# Mutating a minibinder against Immunity protein 50

The target was Immunity protein 50 from Cyclobacteriaceae.

Target sequence: MNVSQEILNGLYGSEIQSIDFDFSRNSITFDLRISEAGKSRSFKLVFNEVLRYKVNKDRADEKWEFISVAEIFHLPELGAEYSIEESEKANYNYLFDGDGFEIFIMAGSLNLQES

Starting binder sequence: MSLKTRRILNRAFKKAVIRSVREGVDIEEAAFEEFREGLREGGIPIPDEVIREMARAHIRENPHAFYGFAEQAQ

Predicted starting complex, target first:
Amino acid sequence: MNVSQEILNGLYGSEIQSIDFDFSRNSITFDLRISEAGKSRSFKLVFNEVLRYKVNKDRADEKWEFISVAEIFHLPELGAEYSIEESEKANYNYLFDGDGFEIFIMAGSLNLQES
Amino acid sequence: MSLKTRRILNRAFKKAVIRSVREGVDIEEAAFEEFREGLREGGIPIPDEVIREMARAHIRENPHAFYGFAEQAQ
């Protein structure tokens, strides 16, 4: 399933349970938990056909009690009002922004599955 | 706004919600303070009155994130 930017916007504030980089399958899987009105729902956000990625860690000395999704961008869907480096747009189609880190990803597809 | 700015605000909002839930700080004041600090650290000069409106808009537009962070913070 193609996950739209609107669907990705709905993940803002989710808790990241785990991140799995599977080199044999060329995938990156985020296990996410969304809490809303006292109910908890679990999701897997799966990047498939991953050609390249880079991880940048922002703050090495900050302790995180829980790790959350800040925002996830499908970079081709960004409007003209959002600026981003041309080299990043040329090499990646997703940006996953979380607590203390960011991951740029070039992936062939992305799906979201409720667990 | 720039992607840099948007990322700063998203991270600052989590801190604001945690402070609001755990310390009883009004969410608009906490978000204003955290946004201002994050923007200053990021070198983005925005007047305080604009930052306060950004905080109000963020709270209004992101109720699911507020509840998500609040649940995680207790």

All structures and binding effects were predicted by computation, not measured experimentally.

## Helix 1 and helix 4 of the binder

The first design, K14A, was predicted to diminish binding relative to the starting sequence. On binder helix 1, Lys14 had formed a salt bridge with target Asp99 and hydrogen-bonded to the target's Ser68 and Phe66 backbone. Alanine, short and uncharged, only grazed Asp99, which suggested that the site needed lysine's reach and charge. The starting sequence remained the incumbent, the best design so far.

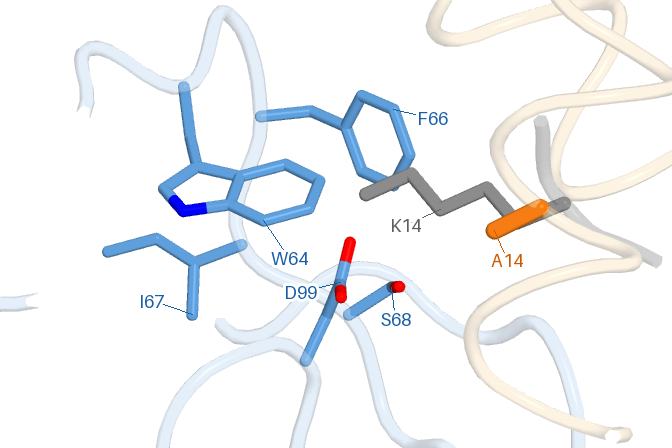
K14A near target Phe66, Ser68 and Asp99, with the old side chain gray, the new one orange and target residues blue. Here and below, any dashes link polar atoms that lie close in one sampled model; the text counts only contacts that most of the models share.

Pairing R6H with F69W lowered predicted affinity. His6 offered target Glu71 a hydrogen bond where Arg6 had made a salt bridge. Trp69, on binder helix 4, kept the phenylalanine's packing and added hydrogen bonds to the target's Ser68 and Gly13 backbone. Binder Arg11 also lost its salt bridge to target Asp58, and neither mutation could be blamed alone.

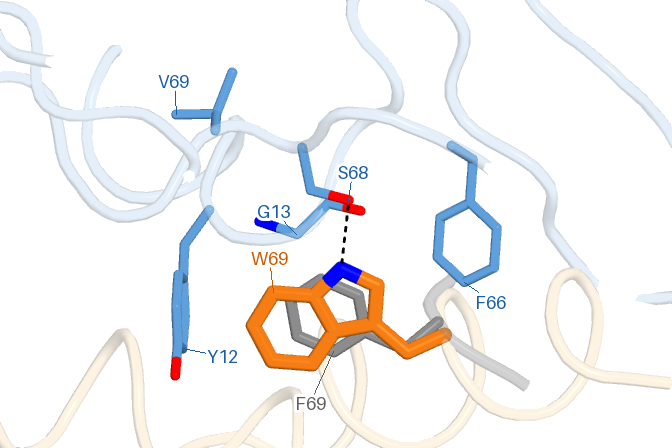
F69W beside target Tyr12, Gly13 and Ser68.

Y67P was strongly disfavored by the calculation. Binder Tyr67 had made no persistent target contact, and proline only brushed target Gly13 and Ser35, yet the binder shifted on the target and contacts changed as far away as helix 1. Proline lacks the amide hydrogen used in helical hydrogen bonding, so it may have distorted helix 4.

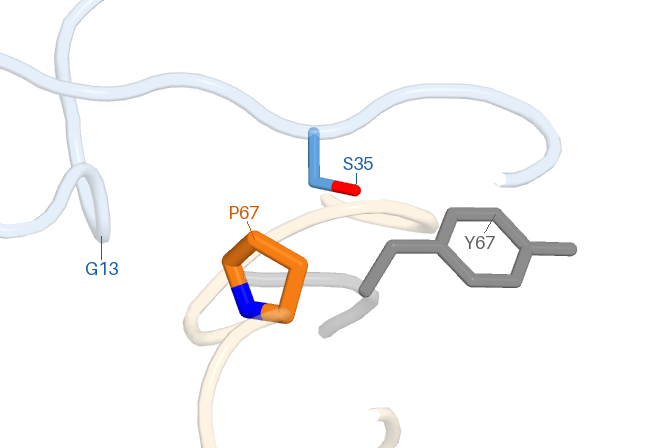
Y67P near target Gly13 and Ser35, with the old binder superimposed on the new pose.

With L3A and K14W together, predicted binding was far weaker. Binder Leu3 had rested against target Phe73, Leu78 and Ile84, while Lys14 had paired with target Asp99. The mutant could not be placed reliably on the target, so there were no new contacts to explain the result.

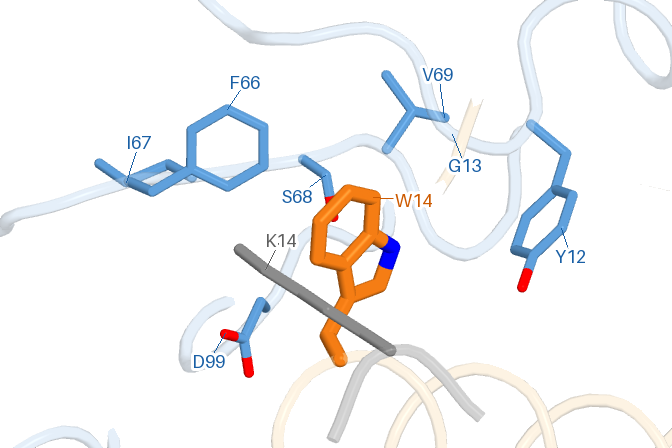
K14W with target Tyr12, Phe66, Ser68 and Asp99.

R6W alone was predicted to destabilize the complex. Binder Arg6 had lain against target Glu71, Phe73 and Tyr82, forming a salt bridge with the glutamate and a hydrogen bond with the tyrosine. Tryptophan retained only the packing against Tyr82, apparently a poor exchange for the charge pair.

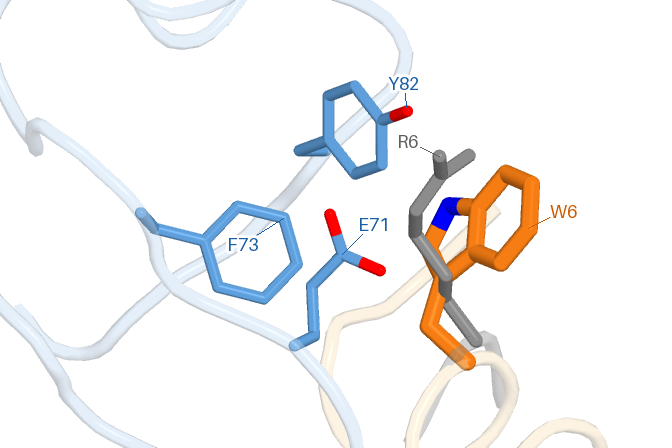
R6W beside target Glu71, Phe73 and Tyr82.

Predicted affinity fell with E71L. The binder's own Glu71, on helix 4, had leaned on target Ser35, which leucine scarcely reached. Binder Tyr67 picked up contacts with target Ser35 and Gly38, but binder His64 let go of target Asn9 and Gly10, so the cost may have been spread along the helix.

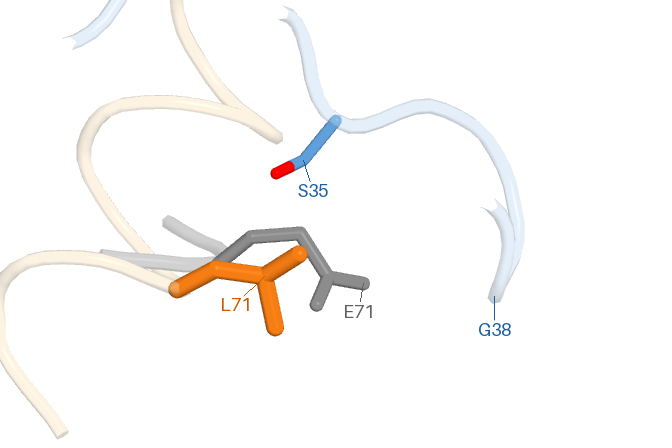
E71L near target Ser35 and Gly38.

The combination of R7K and H64K was predicted to boost binding and became the incumbent. Lys7 kept the arginine's salt bridge to target Glu102 and its packing against Asp97, but gave up the Asp97 salt bridge and contact with target Phe73 and Leu95. Lys64 traded the histidine's contacts with target Asn9 and Gly10 for a salt bridge to target Glu36, and binder Arg11 settled against target Trp64. The new charge pair was a plausible contributor, although neither mutation was tested alone.

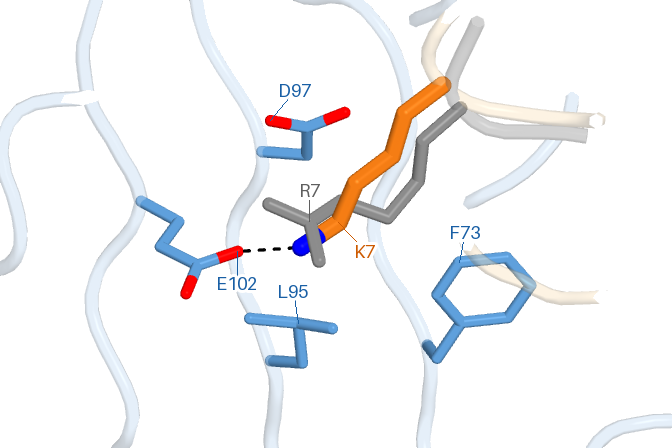
R7K among target Phe73, Leu95, Asp97 and Glu102.

## Around target Tyr12 and Gly13

On that background, the calculation disfavored F13W. Both rings packed against target Tyr12, but with tryptophan present, binder His58 no longer did. The larger indole may have disturbed the cluster around that tyrosine while adding no new partner.

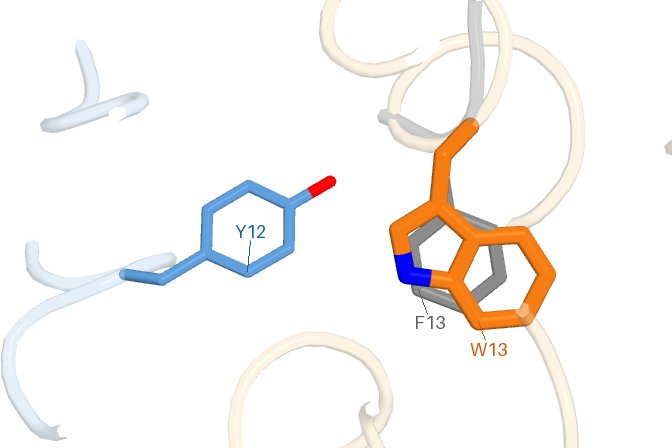
F13W next to target Tyr12.

Q72M weakened predicted binding. Binder Gln72 had hydrogen-bonded to the target's Gly13 backbone and Ser68. Methionine lay against target Ser14, Glu15, Phe66 and Ser68 without replacing those bonds, and binder Lys14 and Phe69 both lost some packing. An amide seemed to suit this partly polar spot better than a hydrophobic chain.

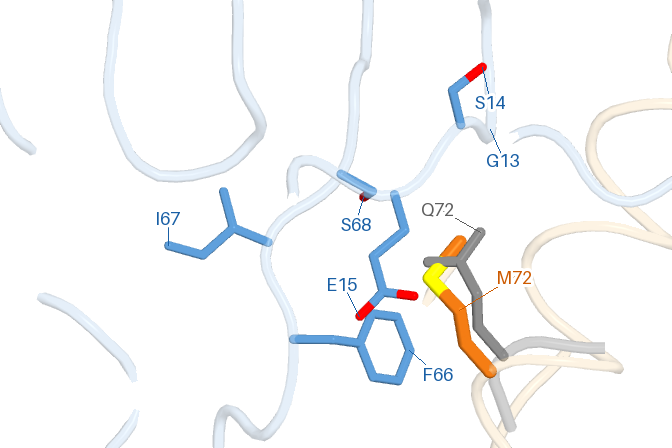
Q72M among target Gly13, Ser14, Glu15, Phe66 and Ser68.

## The start of helix 1 and the target's strands

Predicted affinity rose with L3K, which was carried forward. In the incumbent, Leu3 had touched target Phe73 and Ile84. Lysine kept the Ile84 contact and added a salt bridge to target Glu102, although binder Gln72 lost its hydrogen bond to target Ser68. Lysine probably fitted because its methylene chain could cover a hydrophobic neighbor while its amine reached an acid.

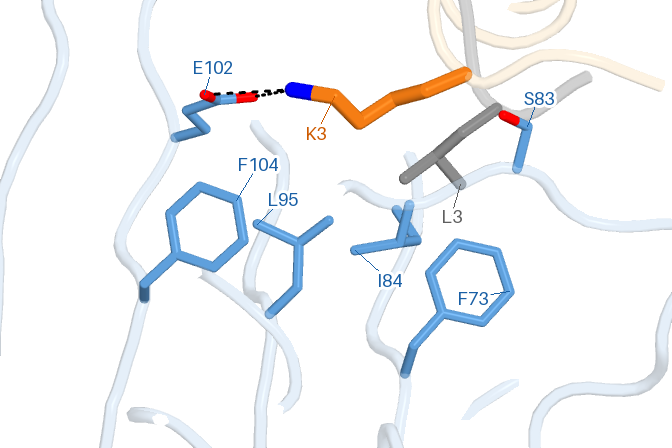
L3K near target Phe73, Ile84 and Glu102.

A design combining K3L with E37R was predicted to diminish binding. The restored leucine packed against target Phe73, Tyr82 and Ile84 but forfeited the Glu102 salt bridge. Position 37, on binder helix 2, made no lasting target contact as either residue. The result agreed with the preference for Lys3 just seen, though an effect of Arg37 could not be excluded.

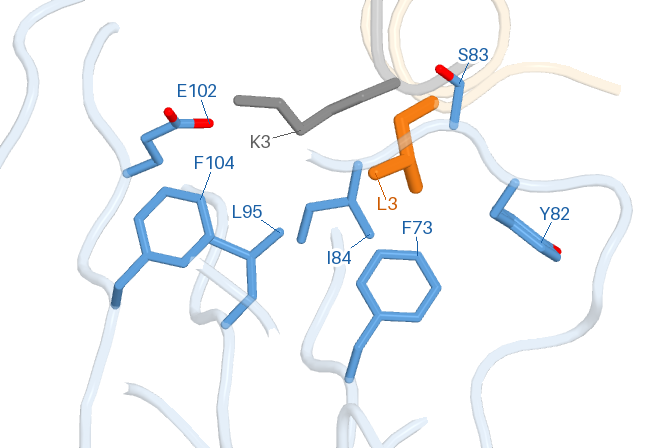
K3L beside target Phe73, Tyr82, Ile84 and Glu102.

R6W, now made on the incumbent carrying Lys3, was disfavored by the calculation. This time tryptophan spread across target Glu71, Phe73, Tyr82 and Leu95, and the binder's N-terminus gained backbone hydrogen bonds to target Ser83. Even this broader contact apparently failed to make up for the arginine's salt bridge to target Glu71.

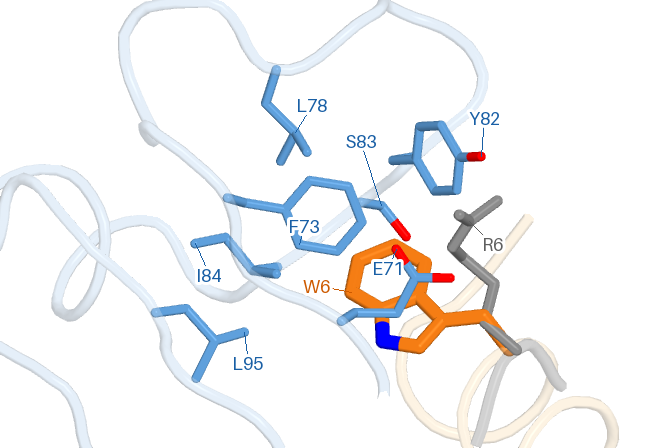
R6W among target Glu71, Phe73, Tyr82 and Leu95.

## Around target Ser35 and target Glu71

G68R was predicted to stabilize the complex and joined the incumbent. Binder Gly68 had only skimmed target Gly13 and Ser35. Arginine packed against both, hydrogen-bonded to the backbone of target Gly10, Tyr12 and Ser35, and formed a salt bridge with target Glu36. Binder Lys64 also recovered its bridge to Glu36, which had lapsed. The gain probably came from filling an open space with a guanidinium group, able to serve backbone carbonyls and a carboxylate at once.

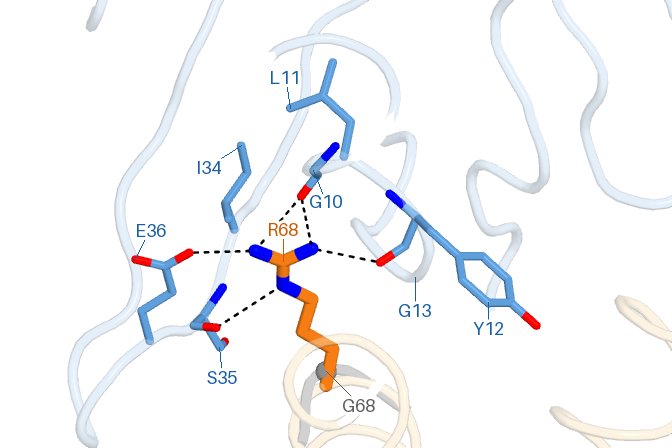
G68R among target Gly10, Tyr12, Gly13, Ser35 and Glu36.

When R68G and F69Y were made together, predicted binding was weaker. Glycine gave up the arginine's hydrogen bonds and salt bridge, while Tyr69 met target Tyr12, Gly13 and Ser68 just as phenylalanine had. Given the effect of G68R alone, losing Arg68 was the likelier cause, and the tyrosine's own effect remained unknown.

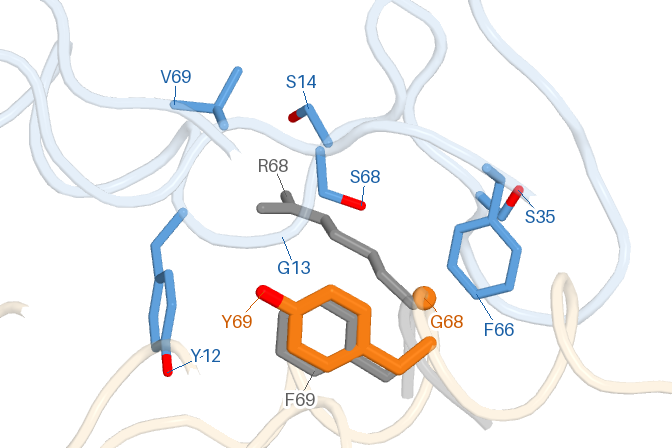
R68G and F69Y near target Tyr12, Gly13, Ser35 and Ser68.

Back on helix 1, R6A lowered predicted affinity. Alanine hardly reached target Glu71, with which arginine had both packed and paired. Every replacement at binder position 6 had lost this salt bridge, pointing to charge as more important than bulk.

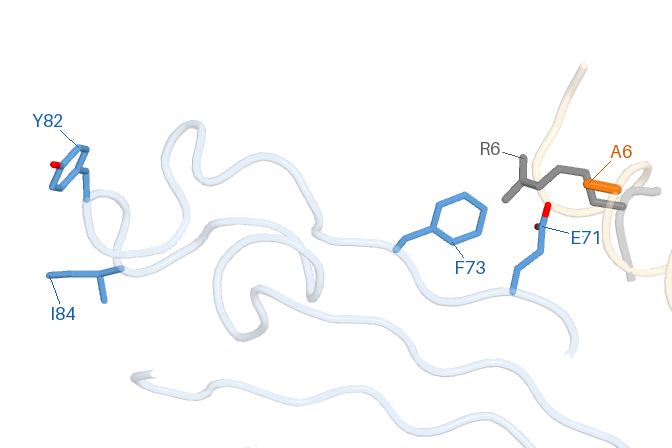
R6A near target Glu71, Phe73 and Tyr82.

E71P was predicted to destabilize the complex severely. The binder's Glu71 had been hydrogen-bonded to target Ser35, whereas proline lay against target Phe66. On helix 1, Asn10 lost its hold on target Tyr12, and Lys7 its packing against target Asp97. As at position 67, such distant losses suggested that proline had altered helix 4 and with it the seating of the binder.

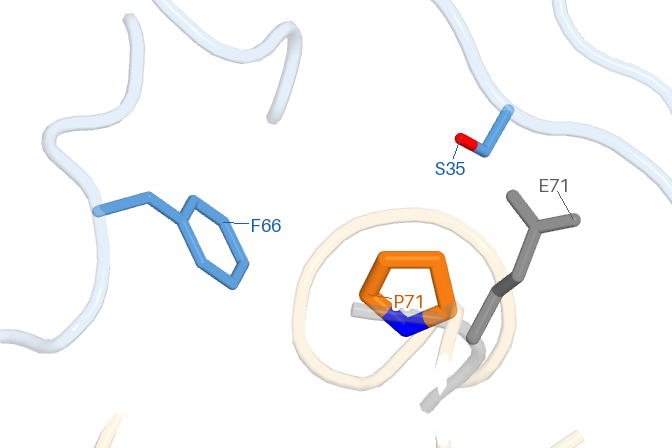
E71P with target Ser35 and Phe66.

## The whole interface

The best design overall carried L3K, R7K, H64K and G68R. Its predicted binding was far stronger than that of the starting sequence, and its interface was modelled with confidence.

Final binder sequence: MSKKTRKILNRAFKKAVIRSVREGVDIEEAAFEEFREGLREGGIPIPDEVIREMARAHIRENPKAFYRFAEQAQ

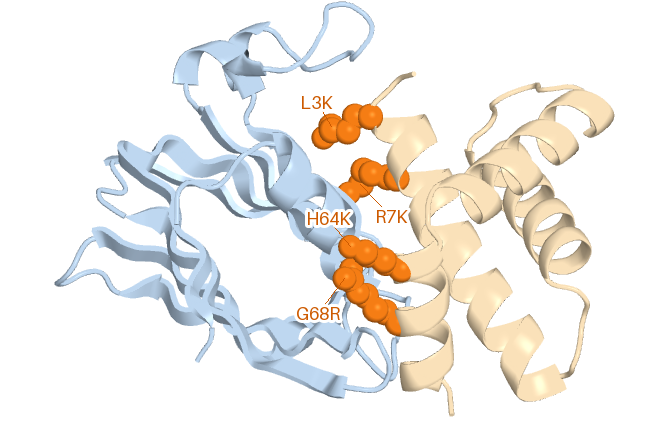
The final complex, with the target pale blue, the binder pale orange and side chains that differ from the start as orange spheres.

The predictions favored long, positively charged side chains facing this target's acidic residues. On binder helix 1, Lys3 paired with target Glu102, Arg6 with target Glu71 and Lys14 with target Asp99. On helix 4, Arg68 engaged target Glu36 and the nearby backbone. Single mutations supported each of these choices, whereas binder Lys7 and Lys64 were favored only as a pair.

Target Tyr12 was surrounded by binder Asn10, Phe13, His58, Asn62, Ala65 and Phe69, and phenylalanine was preferred to the bulkier tryptophan at position 13. Toward the end of helix 4, the calculation favored the binder's polar Glu71 and Gln72 over hydrophobic substitutes. The predictions argued against trading the key salt bridges for extra packing, shortening binder Arg6 or Lys14 to alanine, and especially placing proline at position 67 or 71 of helix 4.